The starting design was a 91-residue minibinder that laid its second helix across the β-sheet of NapD, a chaperone from Pseudomonadota.

Target: MNICGILVHAHPEGFAAVEQRLLAIPGVEVHGISEEGRAVVTLEEDDEDQMADSMLAIQRLEGVLSASMIYHQREDEEPTKEETMS

Starting design: SNIVELPIRKDGKEKIFRLRVAGNVVKNILLAGKSMQENGLEFTVDDVLLILELYRIAKIKFGRRIGSPELEAEAERIYKEWKKQLDEFLQ

Co-folded model of the target and the binder:
């Protein structure tokens, strides 16, 4: 299982359509939208090849200006101590 | 821990926000900022806030998936620390 956090930018006037296109991708959730057309998106996929395909699909969606992965965690990887600000 | 220096546009002026983060997050934030710049997008306070919230949400989802309330609590703690740093910068 992989979880990605993705920051998506789109034109504000077209964002409702972009949101619908995002939600059509299996494993995608849209959590928040800024006034300037920025969306907080999570993607869950069990298969890494599927994850890469889904990320590419998000980047190529009509109306998407950019999509950047901020967070990536695999279930079979232990979080490092660097992720816990101690 | 590491410090990321983010040139953020606020009220038409560029200011440097210094954020203490974990090493892997530093790289991802810098790459996101570079990608936005290459696409002609401004990096703003709203983008920083969304990045912090995205990290929290994604880490909480991961913690719930593997049944680790410890990771959920850690995600909230880290977010609160980062949000405090941003709020201090904005004052």

In the middle of that helix, Leu50, Ile51 and Leu54 covered a hydrophobic patch formed by the target's Leu7, Val40 and Ile70. At one end, binder Asp47 paired with target His9 and Arg38. At the other, binder Lys61 and Arg65 met acidic residues, including target Glu44. All structures and effects on binding described here came from prediction, with no laboratory measurement. Each step changed the template, meaning the best design up to that point.

Leu54Ala made the design more likely to bind, by the model. The leucine had pressed on target Gly5, Ile6, Leu7, Val40 and Ile70, whereas alanine touched only the last two. Further along the helix, binder Lys61 gained a hydrogen bond to target Thr42 and stopped packing on Glu44. A smaller side chain may have let the helix settle more comfortably on the sheet. This variant became the template.

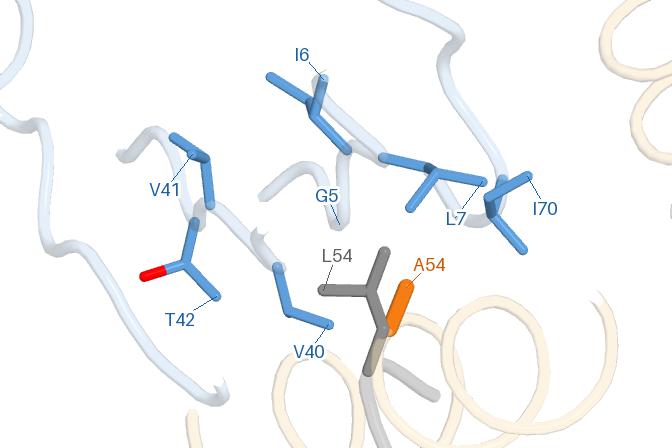
Leu54Ala near target Leu7, Val40 and Ile70, with the old side chain gray, the new one orange and target residues blue. In every panel, a dashed line is a polar contact in that particular model; the description keeps to bonds found in a majority of the models.

Ala58Glu, one turn along, left the design far less likely to bind in the prediction. Alanine had rested on target Tyr71. Glutamate also reached Ile3 and the backbone of Gln73, but the binder's distant Met36 and Asp47 both lost target His9. Fitting a long, charged side chain here probably disturbed the seating of the whole helix.

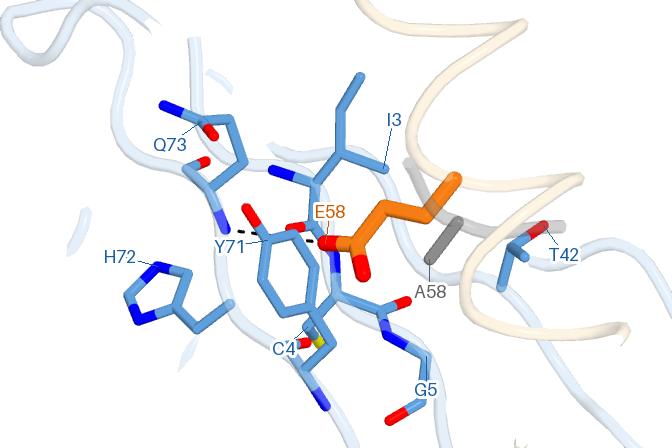
Ala58Glu with target Ile3, Tyr71 and Gln73.

With Asp47Tyr, the model judged binding less likely. Aspartate had formed a hydrogen bond to target His9 and a salt bridge to Arg38. Tyrosine packed on Leu7 and Arg38 but made neither polar link, and binder Met36 lost His9 too. Ring packing was apparently a poor substitute for a well-placed carboxylate.

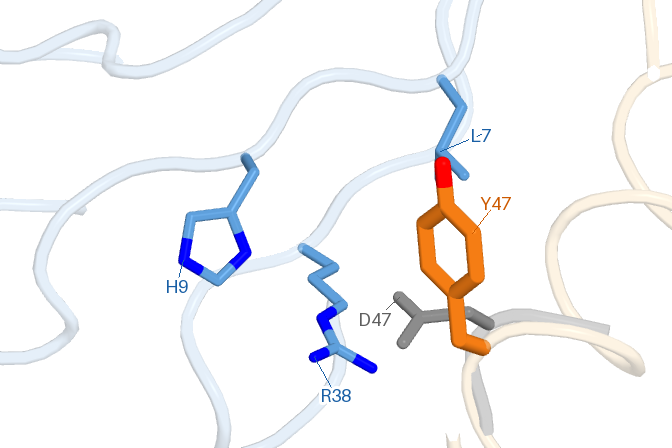
Asp47Tyr beside target Leu7, His9 and Arg38.

Ile78Leu, in the third helix, lowered the predicted chance of binding. Isoleucine had packed on Glu82 in the target's C-terminal tail, while leucine found no steady partner. Since the two are isomers, the position of the branch seemed to matter.

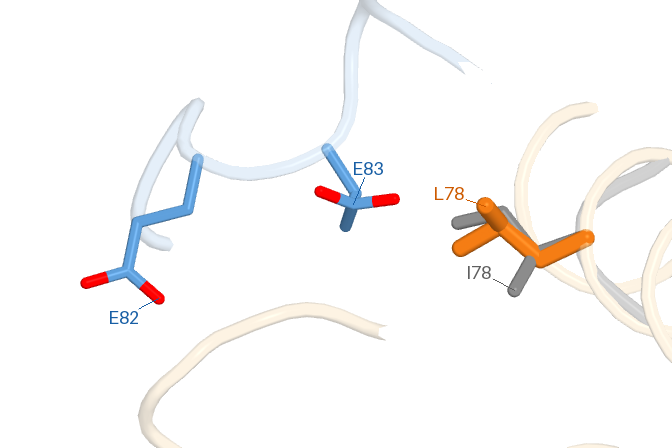
Ile78Leu near target Glu82 and Glu83.

Ile16Leu/Asp46Glu/Ile60Ala left the design about as likely to bind, by the model, and was not kept. Binder Asp46 had merely sat near the like-charged target Glu36. Glutamate remained near it, but added a hydrogen bond to Ser34 and a salt bridge to Arg38. Positions 16 and 60 had no steady target contact before or after, so these contacts did not explain the lack of a gain.

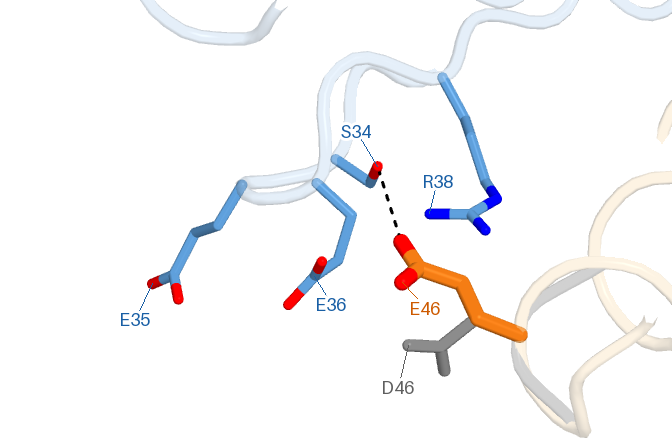
Asp46Glu with target Ser34, Glu36 and Arg38.

After Ser1Lys/Leu41Trp, the design was predicted to be less likely to bind. The binder's first residue lost a faint contact with target Glu83. In the loop before the second helix, tryptophan retained leucine's packing on target His9 and Leu65 and added Arg38. New hydrogen bonds to the tail also appeared elsewhere, leaving no clear cause for the decline.

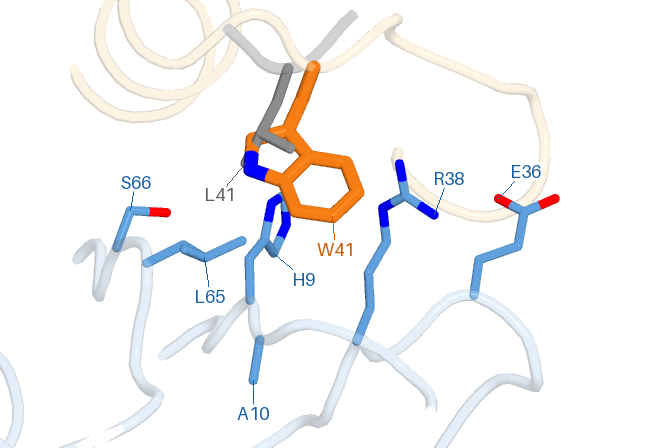
Leu41Trp among target His9, Arg38 and Leu65.

Asn28Lys/Asn39Gly, both in the first helix, made binding less likely in the model. Asn28 had hydrogen-bonded to the backbone of target Ile70, a job well suited to a short amide. Lysine kept the packing but lost that bond. Glycine gave up Asn39's slight contact with target Leu65 and Ser66 and may also have weakened the helix, so either change could have been responsible.

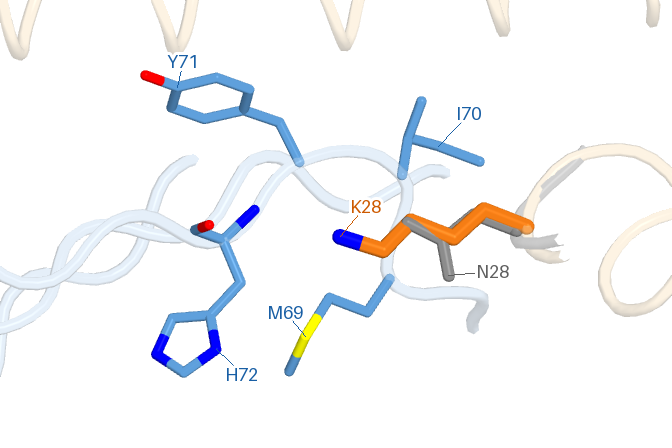
Asn28Lys alongside target Met69, Ile70 and Tyr71.

Asn24Arg/Tyr55His/Ala58Gly gave a design more likely to bind, according to the model. Where Asn24 had only grazed target Thr80, arginine hydrogen-bonded to it and formed a salt bridge with Glu77, a natural match for the acidic tail. His55 kept tyrosine's packing on target Tyr71 and turned a contact with Glu82 into a hydrogen bond. Gly58 only brushed target Ile3, Thr42 and Tyr71, while binder Phe62 gained Tyr71 and Asn28 gained Met69. The credit could not be divided, and all three changes entered the template.

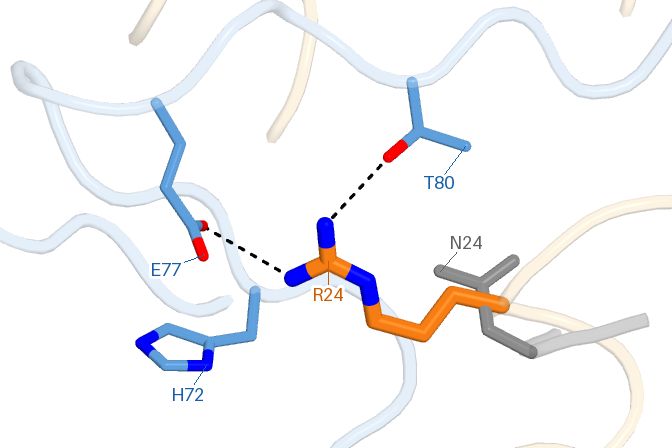
Asn24Arg with target His72, Glu77 and Thr80.

Leu50Phe left the modelled likelihood of binding essentially level. The ring kept target Arg38 and Val40 but exchanged Leu7 for Ile33, Ser34 and Ala39. There was evidently room for a larger hydrophobic group toward that side of the sheet, but with no advantage, leucine stayed.

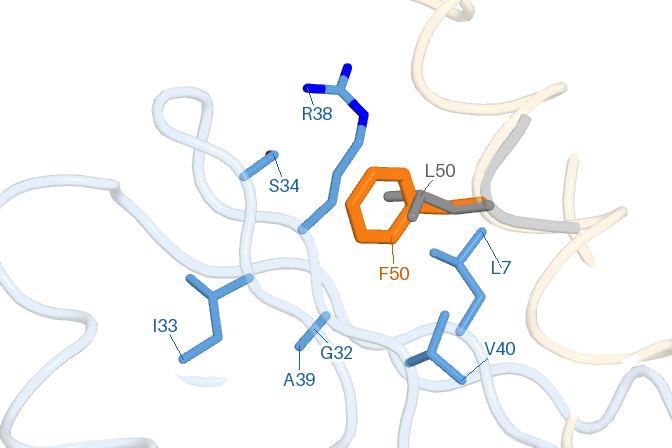
Leu50Phe amid target Leu7, Ile33, Ser34, Arg38 and Val40.

For Asn28Leu/Asp46Val, the model found binding far less likely. It could not place the variant reliably, so no new contacts could be read. Leucine could not have supplied Asn28's hydrogen bond to the target Ile70 backbone, and valine put a poor helix former beside the charged target Glu36. The missing bond would fit the Asn28Lys result, but neither step changed position 28 alone.

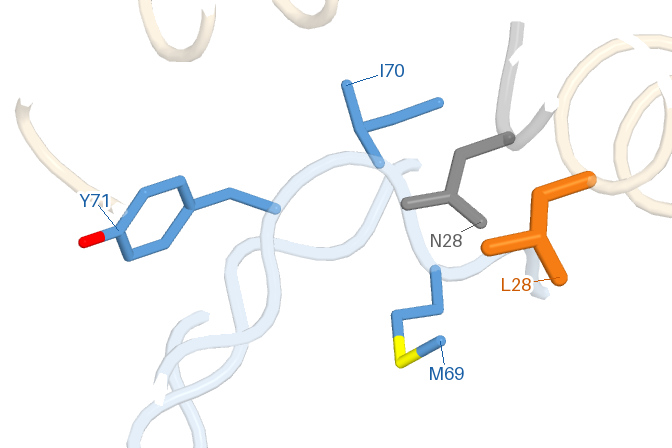
Asn28Leu near target Met69, Ile70 and Tyr71, with the variant laid onto the earlier design's pose.

Arg65Asn made the design far less likely to bind, by the model. At the end of the second helix, arginine had packed on target Met1 and formed a salt bridge with Glu44. The shorter, neutral asparagine held neither. Binder Arg24, Asn28 and Lys61 lost contacts as well, suggesting that this arginine helped anchor the whole pose.

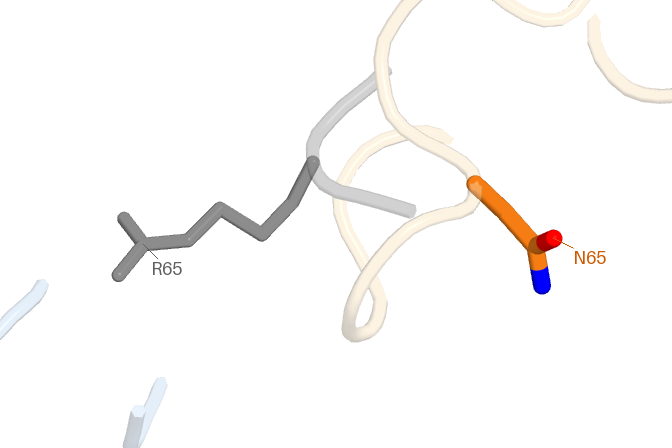
Arg65Asn, with the old binder laid onto the new pose and no target residue close enough to draw.

Val26Ala/Asp46Glu raised the predicted likelihood of binding. Position 26 made no steady target contact with either side chain. Glu46, one methylene longer than aspartate, again reached target Ser34 and Arg38 while staying near Glu36. Those links were a plausible benefit, but they had brought no net gain alongside Ile16Leu/Ile60Ala, so the accompanying changes or the newer template probably mattered too. Both changes were carried forward.

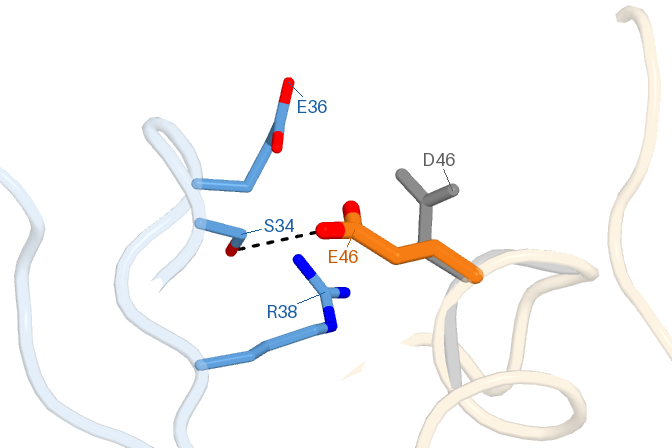
Asp46Glu beside target Ser34, Glu36 and Arg38.

The model rated Asn2Val/Val25Phe less likely to bind. Position 2 lost a marginal contact with target Met85. In the first helix, Val25 had packed on target Glu83, whereas phenylalanine left it and scarcely reached Ile70. Binder Phe62 also came off target Tyr71, so the larger ring may have shifted the fit.

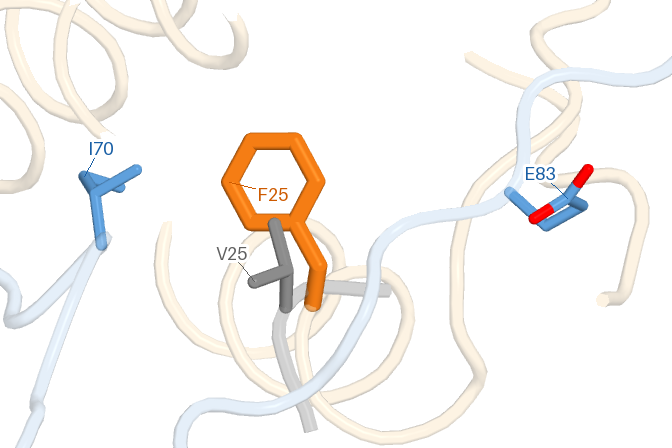
Val25Phe with target Ile70 and Glu83.

Val25Phe/Trp82Tyr/Lys84Ala came out less likely to bind in the prediction. Phe25 now packed on target Ile70, but its Glu83 contact and binder Phe62's contact with Tyr71 were again missing. Binder Trp82 had packed on target Glu83 and Thr84, while tyrosine only skimmed Glu83. Position 84 had no steady partner either way. The repeated losses cast suspicion on Phe25, though it was never tested alone.

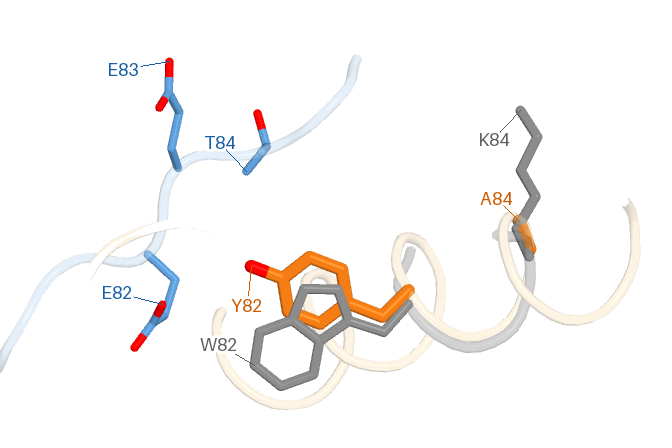
Trp82Tyr/Lys84Ala near target Glu82, Glu83 and Thr84.

Ile3Val left the design neither more nor less likely to bind, by the model, and the template stood. Neither side chain on the binder's first strand made steady contact with the target. Both are β-branched and suit a strand, which probably made the swap harmless.

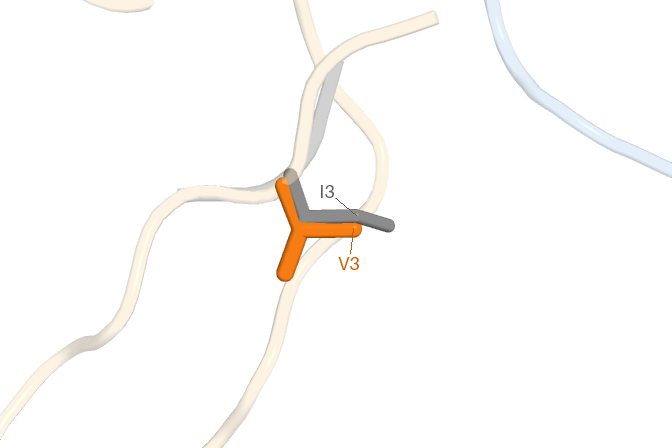
Ile3Val, with no target residue near enough to draw.

With Ala22Pro/Pro69Lys, binding became less likely in the model. Binder Ala22, in a loop, had shared a backbone-to-backbone hydrogen bond with target Glu82. Proline, which lacks an amide hydrogen and restricts the backbone, lost that bond and packed on Glu83 instead. This was a plausible cause, though position 69, which made no steady target contact, might have acted through the binder's fold.

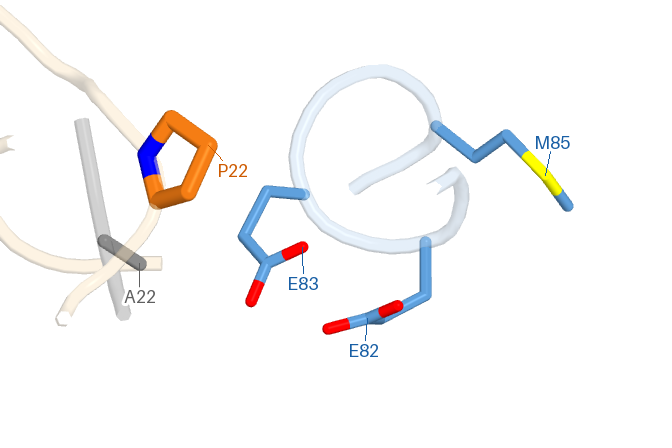
Ala22Pro beside target Glu82, Glu83 and Met85.

Gly23Pro/Gly33Val left the design roughly as likely to bind in the prediction and was not adopted. Proline removed the loop glycine's faint contact with target Glu82, and position 33 had no steady contact before or after. Binder Trp82 lost target Thr84, but these peripheral contacts seemed to count for little.

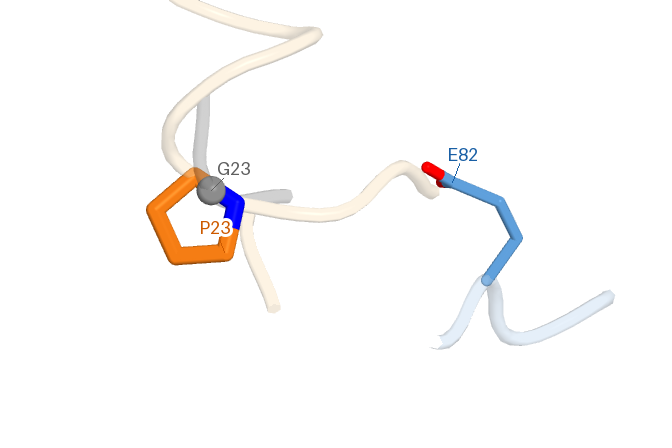
Gly23Pro near target Glu82.

The best design overall carried Asn24Arg/Val26Ala/Asp46Glu/Leu54Ala/Tyr55His/Ala58Gly. By the model, it was far more likely to bind than the starting design, and its interface was predicted with confidence.

Final design: SNIVELPIRKDGKEKIFRLRVAGRVAKNILLAGKSMQENGLEFTVEDVLLILEAHRIGKIKFGRRIGSPELEAEAERIYKEWKKQLDEFLQ

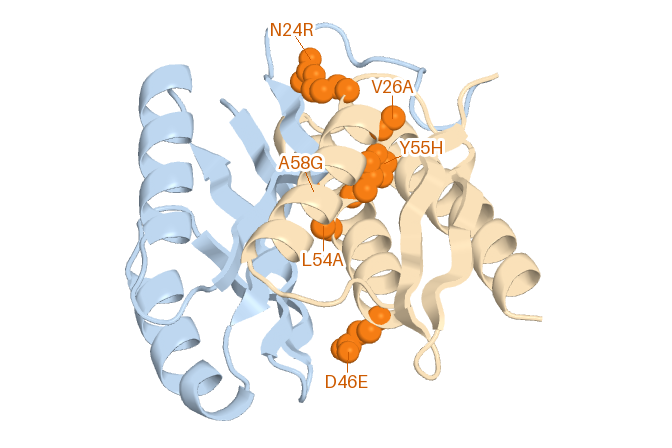
The whole final complex, with the target pale blue, the binder pale orange and side chains that differ from the start as orange spheres.

For this target, the predictions favored a helix lying close against the sheet. Binder positions 50 and 51 supplied hydrophobic cover for target Leu7, Val40 and Ile70, with leucine or phenylalanine acceptable at 50. Small side chains suited the middle: alanine at 54, and alanine or glycine at 58. Beyond them, binder His55 and Phe62 packed on target Tyr71.

Complementary charges were favored at both ends of that helix. Binder Asp47 held target His9 and Arg38, supported by Glu46, while binder Lys61 and Arg65 paired with target Glu29 and Glu44. From the first helix, Asn28 offered an amide to the backbone of target Ile70, and Arg24 reached Glu77 and, in the final model, the backbone of His72. The target's tail lay against the binder's Ala22 backbone, Val25, Ile78 and Trp82, although contacts with such a probably flexible segment were less certain.

The predictions argued most clearly against glutamate at 58, the loss of arginine at 65, tyrosine at 47 and leucine at 78. On the weaker evidence of combined changes, they also disfavored replacing Asn28, proline at 22 and bulky rings at 25 or 41. Extra contacts alone did not reliably help, and the model preferred side chains whose size and charge preserved the fit along the whole interface.